The starting design is a 126-residue nanobody that has no reliably predicted position on its target, a homing endonuclease from an unclassified Caudoviricetes virus.

Target sequence, possibly a single domain: MVNYILYEHVNKINGKKYIGITNDKTIRWRNNGIAYNPYGKYESKFWYAIQKYGWDNFEHNILLDNLTFEEACEREKKRFQSMI

Starting nanobody: QVQLVESGGGLVQAGGSLRLSCAVSGRTFTVNGVGWFRQAPGKEREFVATIETIFDETLYADSVKGRFTISRDTAKNMVFLQMNSLKIEDTALYYCAVPRTLSLRKRGSESGYDYWGQGTQVTVSS

Predicted complex (target, then binder):
């Protein structure tokens, strides 16, 4: 199964990036990013940023496509480590 | 509009070296990969090398491994192909190409790339 993507959301105002993977971009990104809401279960810097700046003030980019789940996880981890 | 301009081709003796450059301009999307392909007279265009620019991961055709090195200059949106130990069989028109979105499965195939340059000629003499 090669239906995963690696993607980013880039805050147009401050340039900060969120990195993620999904096998269904249409569902993951719908409703102004509601899927990123932790519903109070933990603090999420990205959900806070969505509320503060607005979903439409992010650029939503696909970085890589046609990934297996394992490849997507590996690339997400690698991207996350490079940002630290 | 997206434009790709190859340069650095020429005539070189077998065993020699050349460095090709690919300049990418006029784009409104992030370039996440650049590939080099080549076409000898009467043959199909074939994959040479590609670099994925998020992590600088590279892939080479078996025929060029150890002799060719792909690299990039992030400040200038330039990609290079260093070609060492050139053989007569390396004679071809060399193209750079970029995808709208890089597919890891297709990065070694023409179908993985959406925009192409006009090519730069490399001729290797005996």
């Amino acid at each position: 199964m090669v239906n995963y993507i690696l993607y980013e959301h880039v805050n147009k105002i401050n340039g900060k990036k969120y990195i993620g993977i999904t096998n269904d971009k249409t569902i993951r990104w719908r409703n102004n990013g509601i899927a990123y809401n932790p519903y109070g279960k933990y603090e999420s810097k990205f959900w806070y940023a969505i509320q503060k700046y607005g979903w439409d003030n992010f650029e939503h980019n696909i970085l890589l496509d046609n990934l297996t789940f394992e490849e997507a996880c590996e690339r997400e981890k690698k991207r996350f480590q490079s940002m630290i | 509009q997206v434009q790709l301009v190859e340069s650095g081709g020429g005539l070189v003796q077998a065993g020699g070296s050349l460095r090709l450059s690919c300049a990418v301009s006029g784009r409104t999307f992030t370039v996440n990969g650049v590939g080099w392909f080549r076409q000898a007279p009467g043959k199909e265009r074939e994959f040479v090398a590609t670099i994925e620019t998020i992590f600088d991961e590279t892939l080479y055709a078996d025929s060029v491994k150890g002799r060719f090195t792909i690299s990039r200059d992030t400040a200038k949106n330039m990609v290079f192909l260093q070609m060492n130990s050139l053989k007569i069989e390396d004679t071809a028109l060399y193209y750079c190409a970029v995808p709208r979105t890089l597919s890891l499965r297709k990065r070694g195939s023409e179908s993985g790339y959406d925009y192409w340059g006009q090519g730069t000629q490399v001729t290797v003499s005996s």

All structures and outcomes here are computed predictions, and real binding may differ. Residues are numbered sequentially along each chain, without an antibody numbering scheme. Each variant makes replacements in the working design, the best nanobody so far.

## Variant 1: L102K and K106R

Both replacements lie in CDR3, the third binding loop, where L102 and K106 have no contacts that can be assigned. The variant ranks higher and becomes the working design. K102 lies along target strand residues I62 to D65, forming a backbone-to-backbone hydrogen bond with D65, while R106 finds no lasting partner. Strand pairing may anchor the loop, but neither replacement can be credited alone.

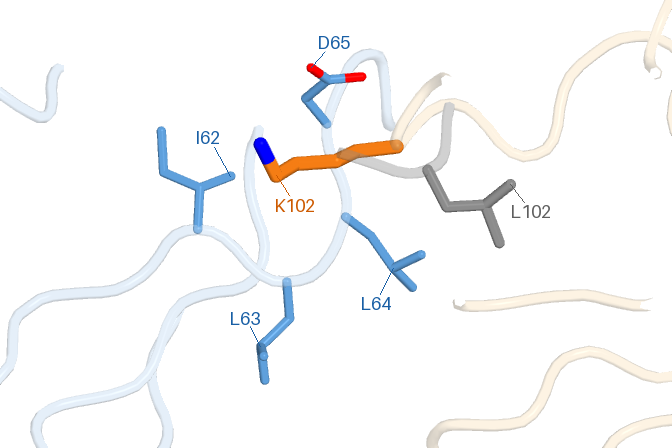
L102K beside target I62 to D65, with the old side chain gray, the new one orange and target residues blue. Here and below, any dashes link polar atoms that lie close in one sampled model; the text goes by what most predictions agree on, which may be fewer bonds.

## Variant 2: F55W and S103M

F55, in CDR2, rests against target L6 and helix residues R75, K78 and R79. S103 touches target N66 and makes a backbone hydrogen bond to D65. The pair is predicted to be severely damaging and is dropped. No dependable placement remains, possibly because one or both larger side chains crowd the interface.

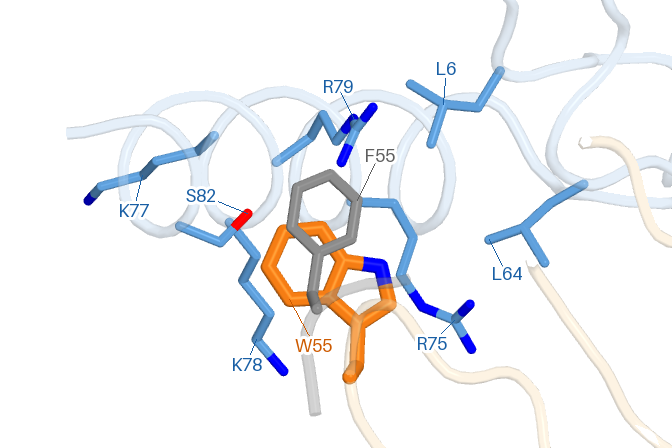
F55W among target residues including L6, R75, K78 and R79.

## Variant 3: E57D and S103D

E57, in CDR2, forms salt bridges with target R75 and K78, while S103 meets target D65 and N66. This variant is a better predicted binder, and both replacements are kept. D57 preserves the salt bridges. D103 adds a hydrogen bond to target N66, which may outweigh its closeness to the negatively charged D65.

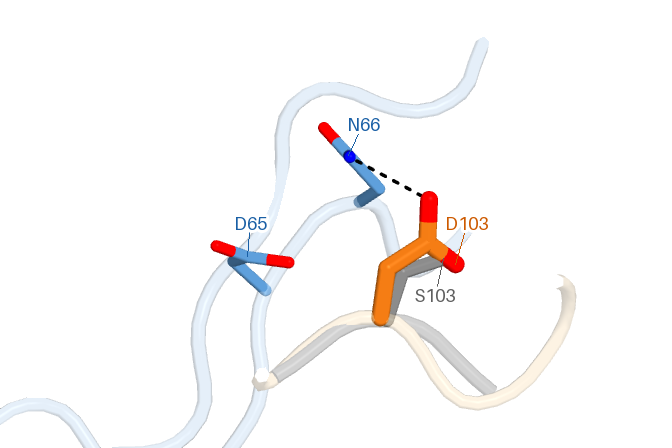
S103D with target D65 and N66.

## Variant 4: I54M

I54, in CDR2, nestles against target L63 and L64. With methionine, the design ranks far lower, so isoleucine stays. The nanobody loses its defined position, suggesting that a compact, branched side chain fits these leucines better than a long, flexible one.

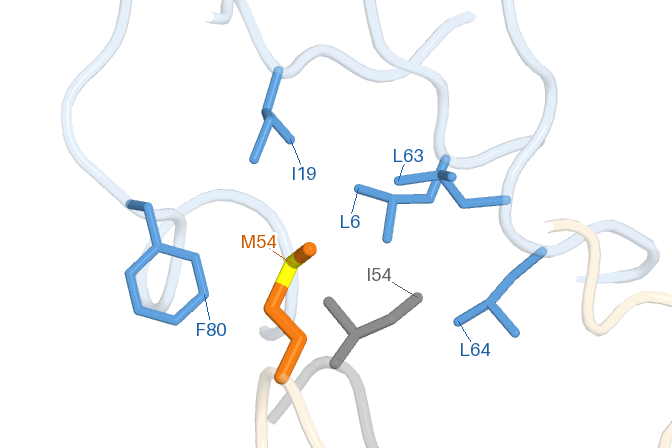
I54M near target residues including L63 and L64.

## Variant 5: N32E

N32, in CDR1, hydrogen-bonds to the backbone of target L63. Its replacement is computed to be strongly unfavorable and is discarded. No convincing complex emerges. Glutamate cannot donate a hydrogen bond as asparagine can, and its charge may be costly beside the target's leucines.

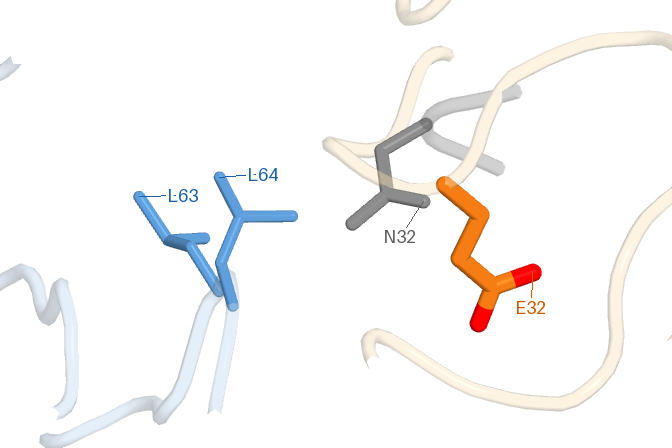
N32E in an overlay with target L63 and L64.

## Variant 6: L104Y

L104, in CDR3, touches target L64. Tyrosine is predicted to be advantageous and enters the working design. Y104 keeps that contact, reaches target L67, E71 and R75, hydrogen-bonds to R75 and pairs its backbone with D65, although binder K102 stops packing against D65. The ring and hydroxyl probably help by spanning the target's strand and helix.

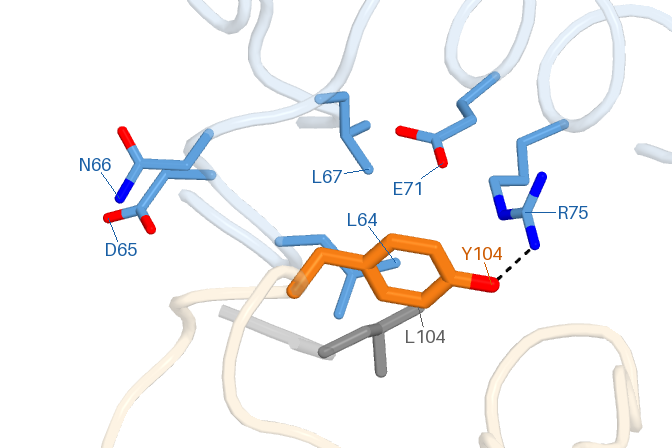
L104Y with target residues including L64, D65, L67, E71 and R75.

## Variant 7: D103S

D103 hydrogen-bonds to target D65 and N66 while sitting near the like charge of D65. Restoring serine gives a poorer predicted binder, so aspartate remains. S103 keeps those bonds and removes the apparent repulsion, so the contacts do not explain the result.

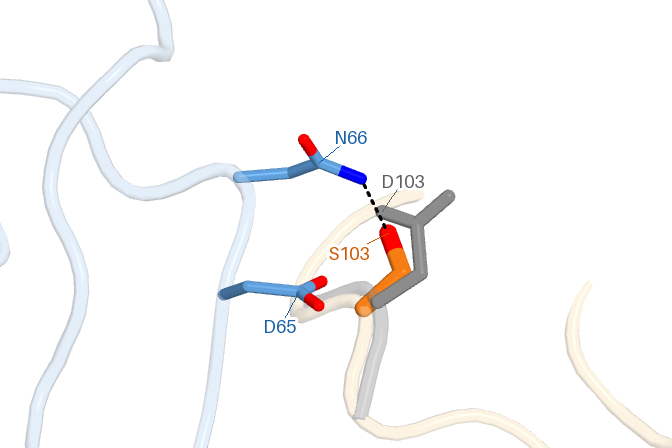
D103S with target D65 and N66.

## Variant 8: K102T, Y104H and R105K

In CDR3, K102 follows target I62 to D65, and Y104 spans strand and helix. R105 touches target V2, bonds to the N66 backbone and forms a salt bridge with E71. The variant is predicted to bind far worse and is set aside. Its placement becomes uncertain, perhaps because several anchors change at once.

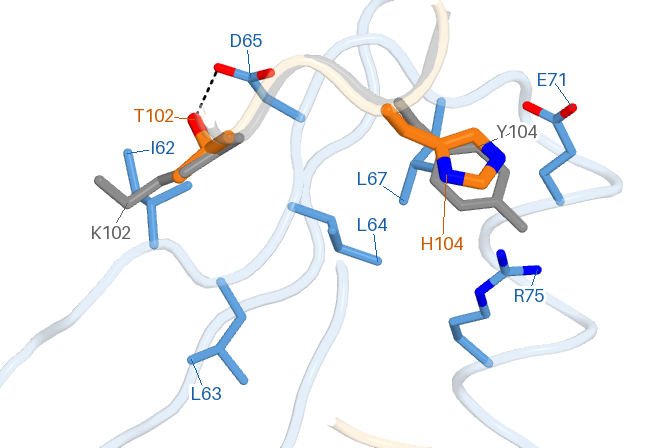
Y104H and K102T with target I62 to D65, L67, E71 and R75.

## Variant 9: N32E and T101I

N32 now touches target L64 as well as bonding to L63, whereas T101, in CDR3, has no consistent contact. The combination ranks far lower and is not kept. Again no reliable complex forms. N32E, damaging by itself earlier, is the likelier cause.

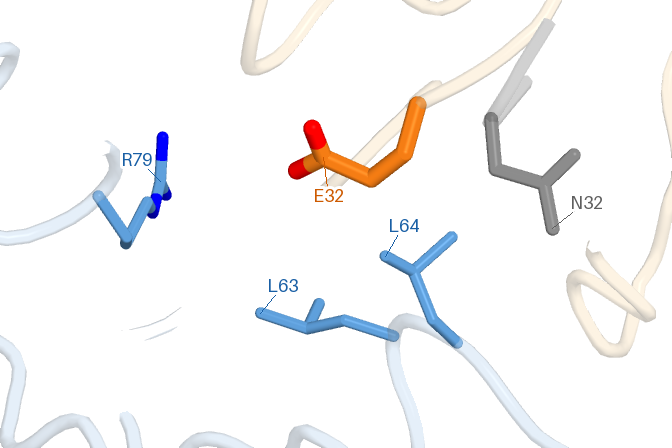
N32E with target L63, L64 and R79.

## Variant 10: F55L

F55 lies against target L6, R75, K78 and R79. Leucine is computed to be favorable and is carried forward. The nanobody shifts, setting L55 against target E74, R75 and K78. Binder E52 gains a salt bridge with target R75, binder I54 trades target L63 for R75, and binder D57 loses its bridge to target K78. A smaller nonpolar side chain may let CDR2 settle more comfortably on the helix.

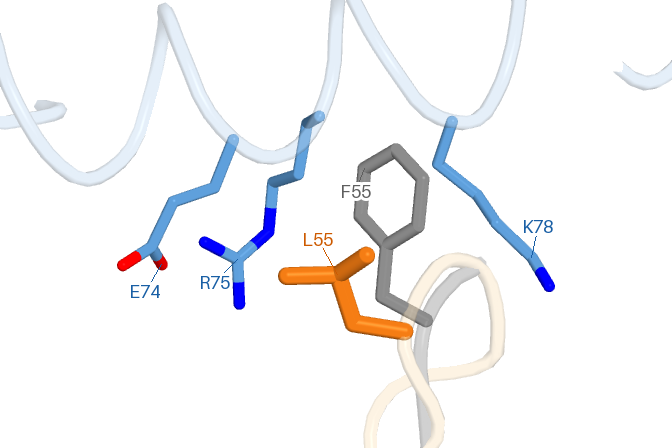
F55L in an overlay with target E74, R75 and K78.

## Variant 11: N32M, T101I and K102L

N32 bonds to target L63 and touches L64, T101 has no steady partner, and K102 runs along target L63 to D65. Predicted to bind better, this variant becomes the working design. The nanobody shifts again: M32 covers target L63 and L64, I101 reaches target I62, and L102 pairs its backbone with both target L63 and D65. Binder I54 exchanges target L64 for K78, and binder D103 loses its bond and close approach to target D65.

Nonpolar coverage and longer strand pairing plausibly help, though the individual contributions are unresolved. Since methionine is accepted here, the trouble with N32E may lie more in its charge than in a lost hydrogen bond.

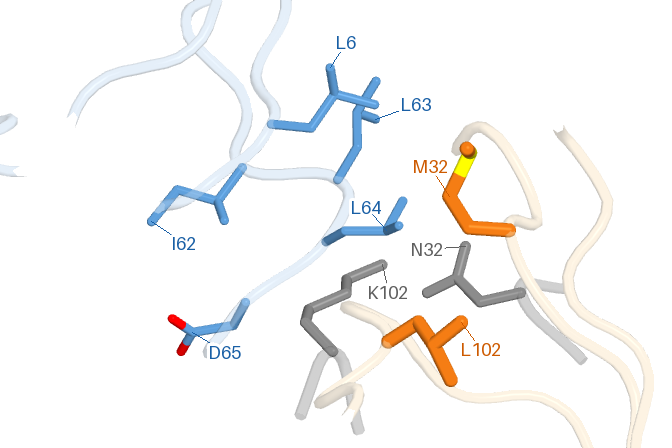
K102L and N32M with target L6 and I62 to D65.

## Variant 12: L55E

L55 leans on target R75 and K78. Glutamate ranks lower, and leucine is retained. E55 still touches both positive residues but forms no salt bridge, and it approaches target E74, which probably repels it.

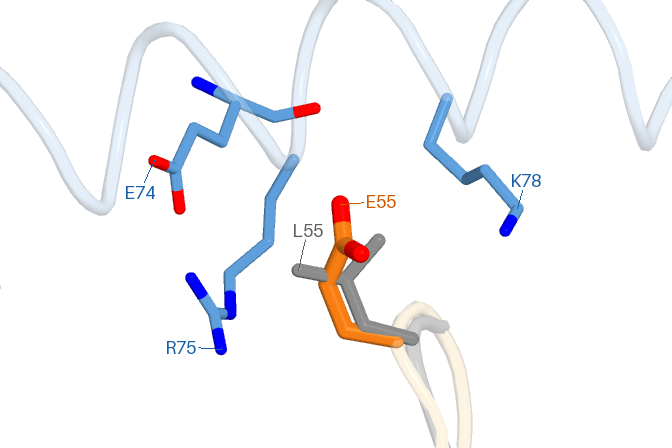
L55E with target E74, R75 and K78.

## Variant 13: T30S and L55K

T30, in CDR1, only grazes target E8, K17 and L63, while L55 contacts target R75 and K78. The result is a poorer predicted binder, and neither replacement is adopted. S30 hydrogen-bonds to target E8 and K17, K55 forms a salt bridge with target E74, and binder R27 reaches target I84. However, K55 also nears the positive target R75. This helix face carries both charges, which may explain why neutral leucine fares better than either charged residue.

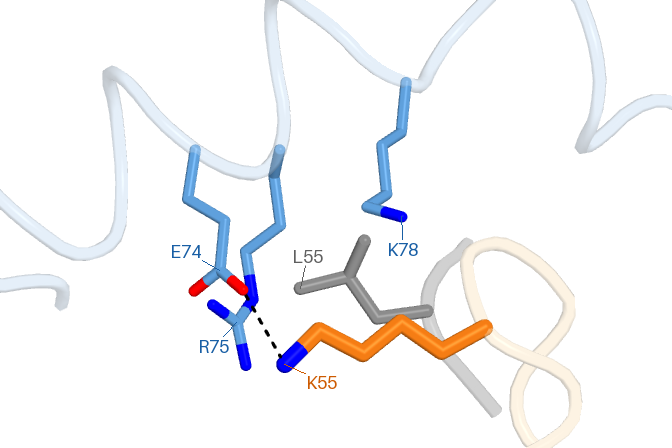
L55K with target E74, R75 and K78.

## Variant 14: Y104I

Y104 contacts target L67, E71 and R75, with hydrogen bonds to R75 and the D65 backbone. Isoleucine is computed to be unfavorable, so tyrosine stays. I104 holds target D65 and L67 but misses the helix, and binder L102 loses its packing against target L64. New contacts from binder R27 and V31 to target I84 apparently do not make up for the shorter reach.

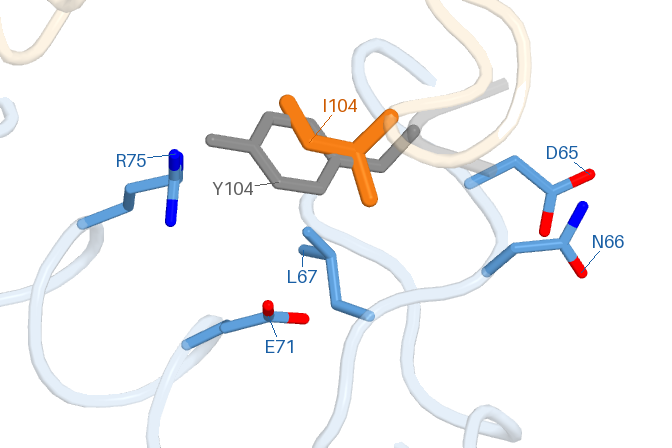
Y104I with target D65, N66, L67, E71 and R75.

## Variant 15: R100K

R100, in CDR3, has no persistent contact with the target. Lysine is predicted to be tolerated, ranking about the same, and the working design keeps arginine. K100 is equally unengaged, so this exchange of positive residues probably leaves the interface undisturbed.

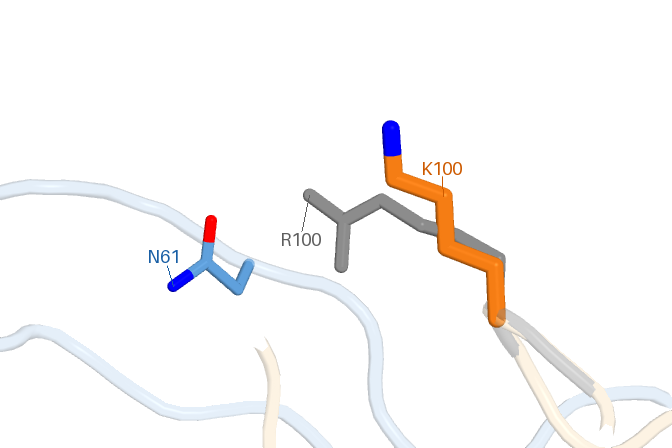
R100K with target N61.

## Variant 16: I101R and L102D

I101 touches target I62, while L102 rests on target L64 and pairs with the L63 and D65 backbones. Together the replacements are predicted to be highly damaging and are rejected. No trustworthy placement survives, possibly because charged side chains suit this largely nonpolar stretch poorly.

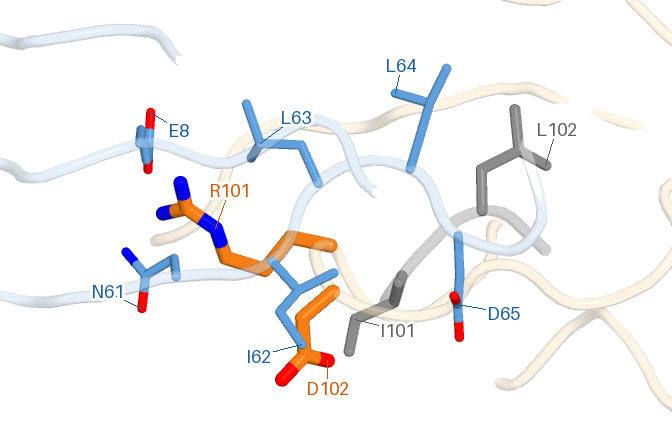
L102D and I101R in an overlay with target E8 and N61 to D65.

## The final design

The best design is variant 11, which ranks far higher than the start and has a confidently predicted interface. It carries N32M, F55L, E57D, T101I, S103D, L104Y and K106R, with position 102 back at its original leucine.

Final nanobody: QVQLVESGGGLVQAGGSLRLSCAVSGRTFTVMGVGWFRQAPGKEREFVATIETILDDTLYADSVKGRFTISRDTAKNMVFLQMNSLKIEDTALYYCAVPRILDYRRRGSESGYDYWGQGTQVTVSS

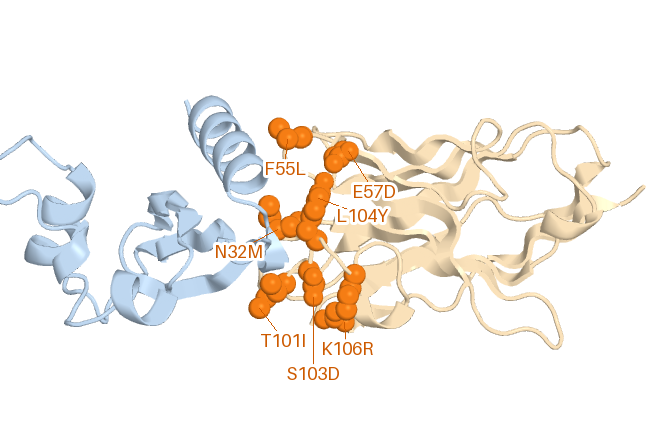
The final complex, with the target pale blue, the binder pale orange and side chains that differ from the start as orange spheres.

The predictions favor a binder that grips both the target's I62 to L67 strand and the neighboring helix. Along the strand, binder positions 102 and 104 supply backbone pairing, while nonpolar M32, I101 and L102 cover target I62 to L64. Aspartate is preferred to serine at binder position 103, and tyrosine at 104 reaches the helix where leucine and isoleucine do not. On the helix, the favored binder has branched nonpolar residues at 54 and 55, acidic E52 and D57 facing target R75, and basic R105 facing target E71.

The predictions disfavor glutamate at binder position 32, methionine at 54 and charge at 55. Tryptophan at 55, the charged pair R101 and D102, and the combined change to T102, H104 and K105 also look risky, although each appears only in a variant with multiple replacements.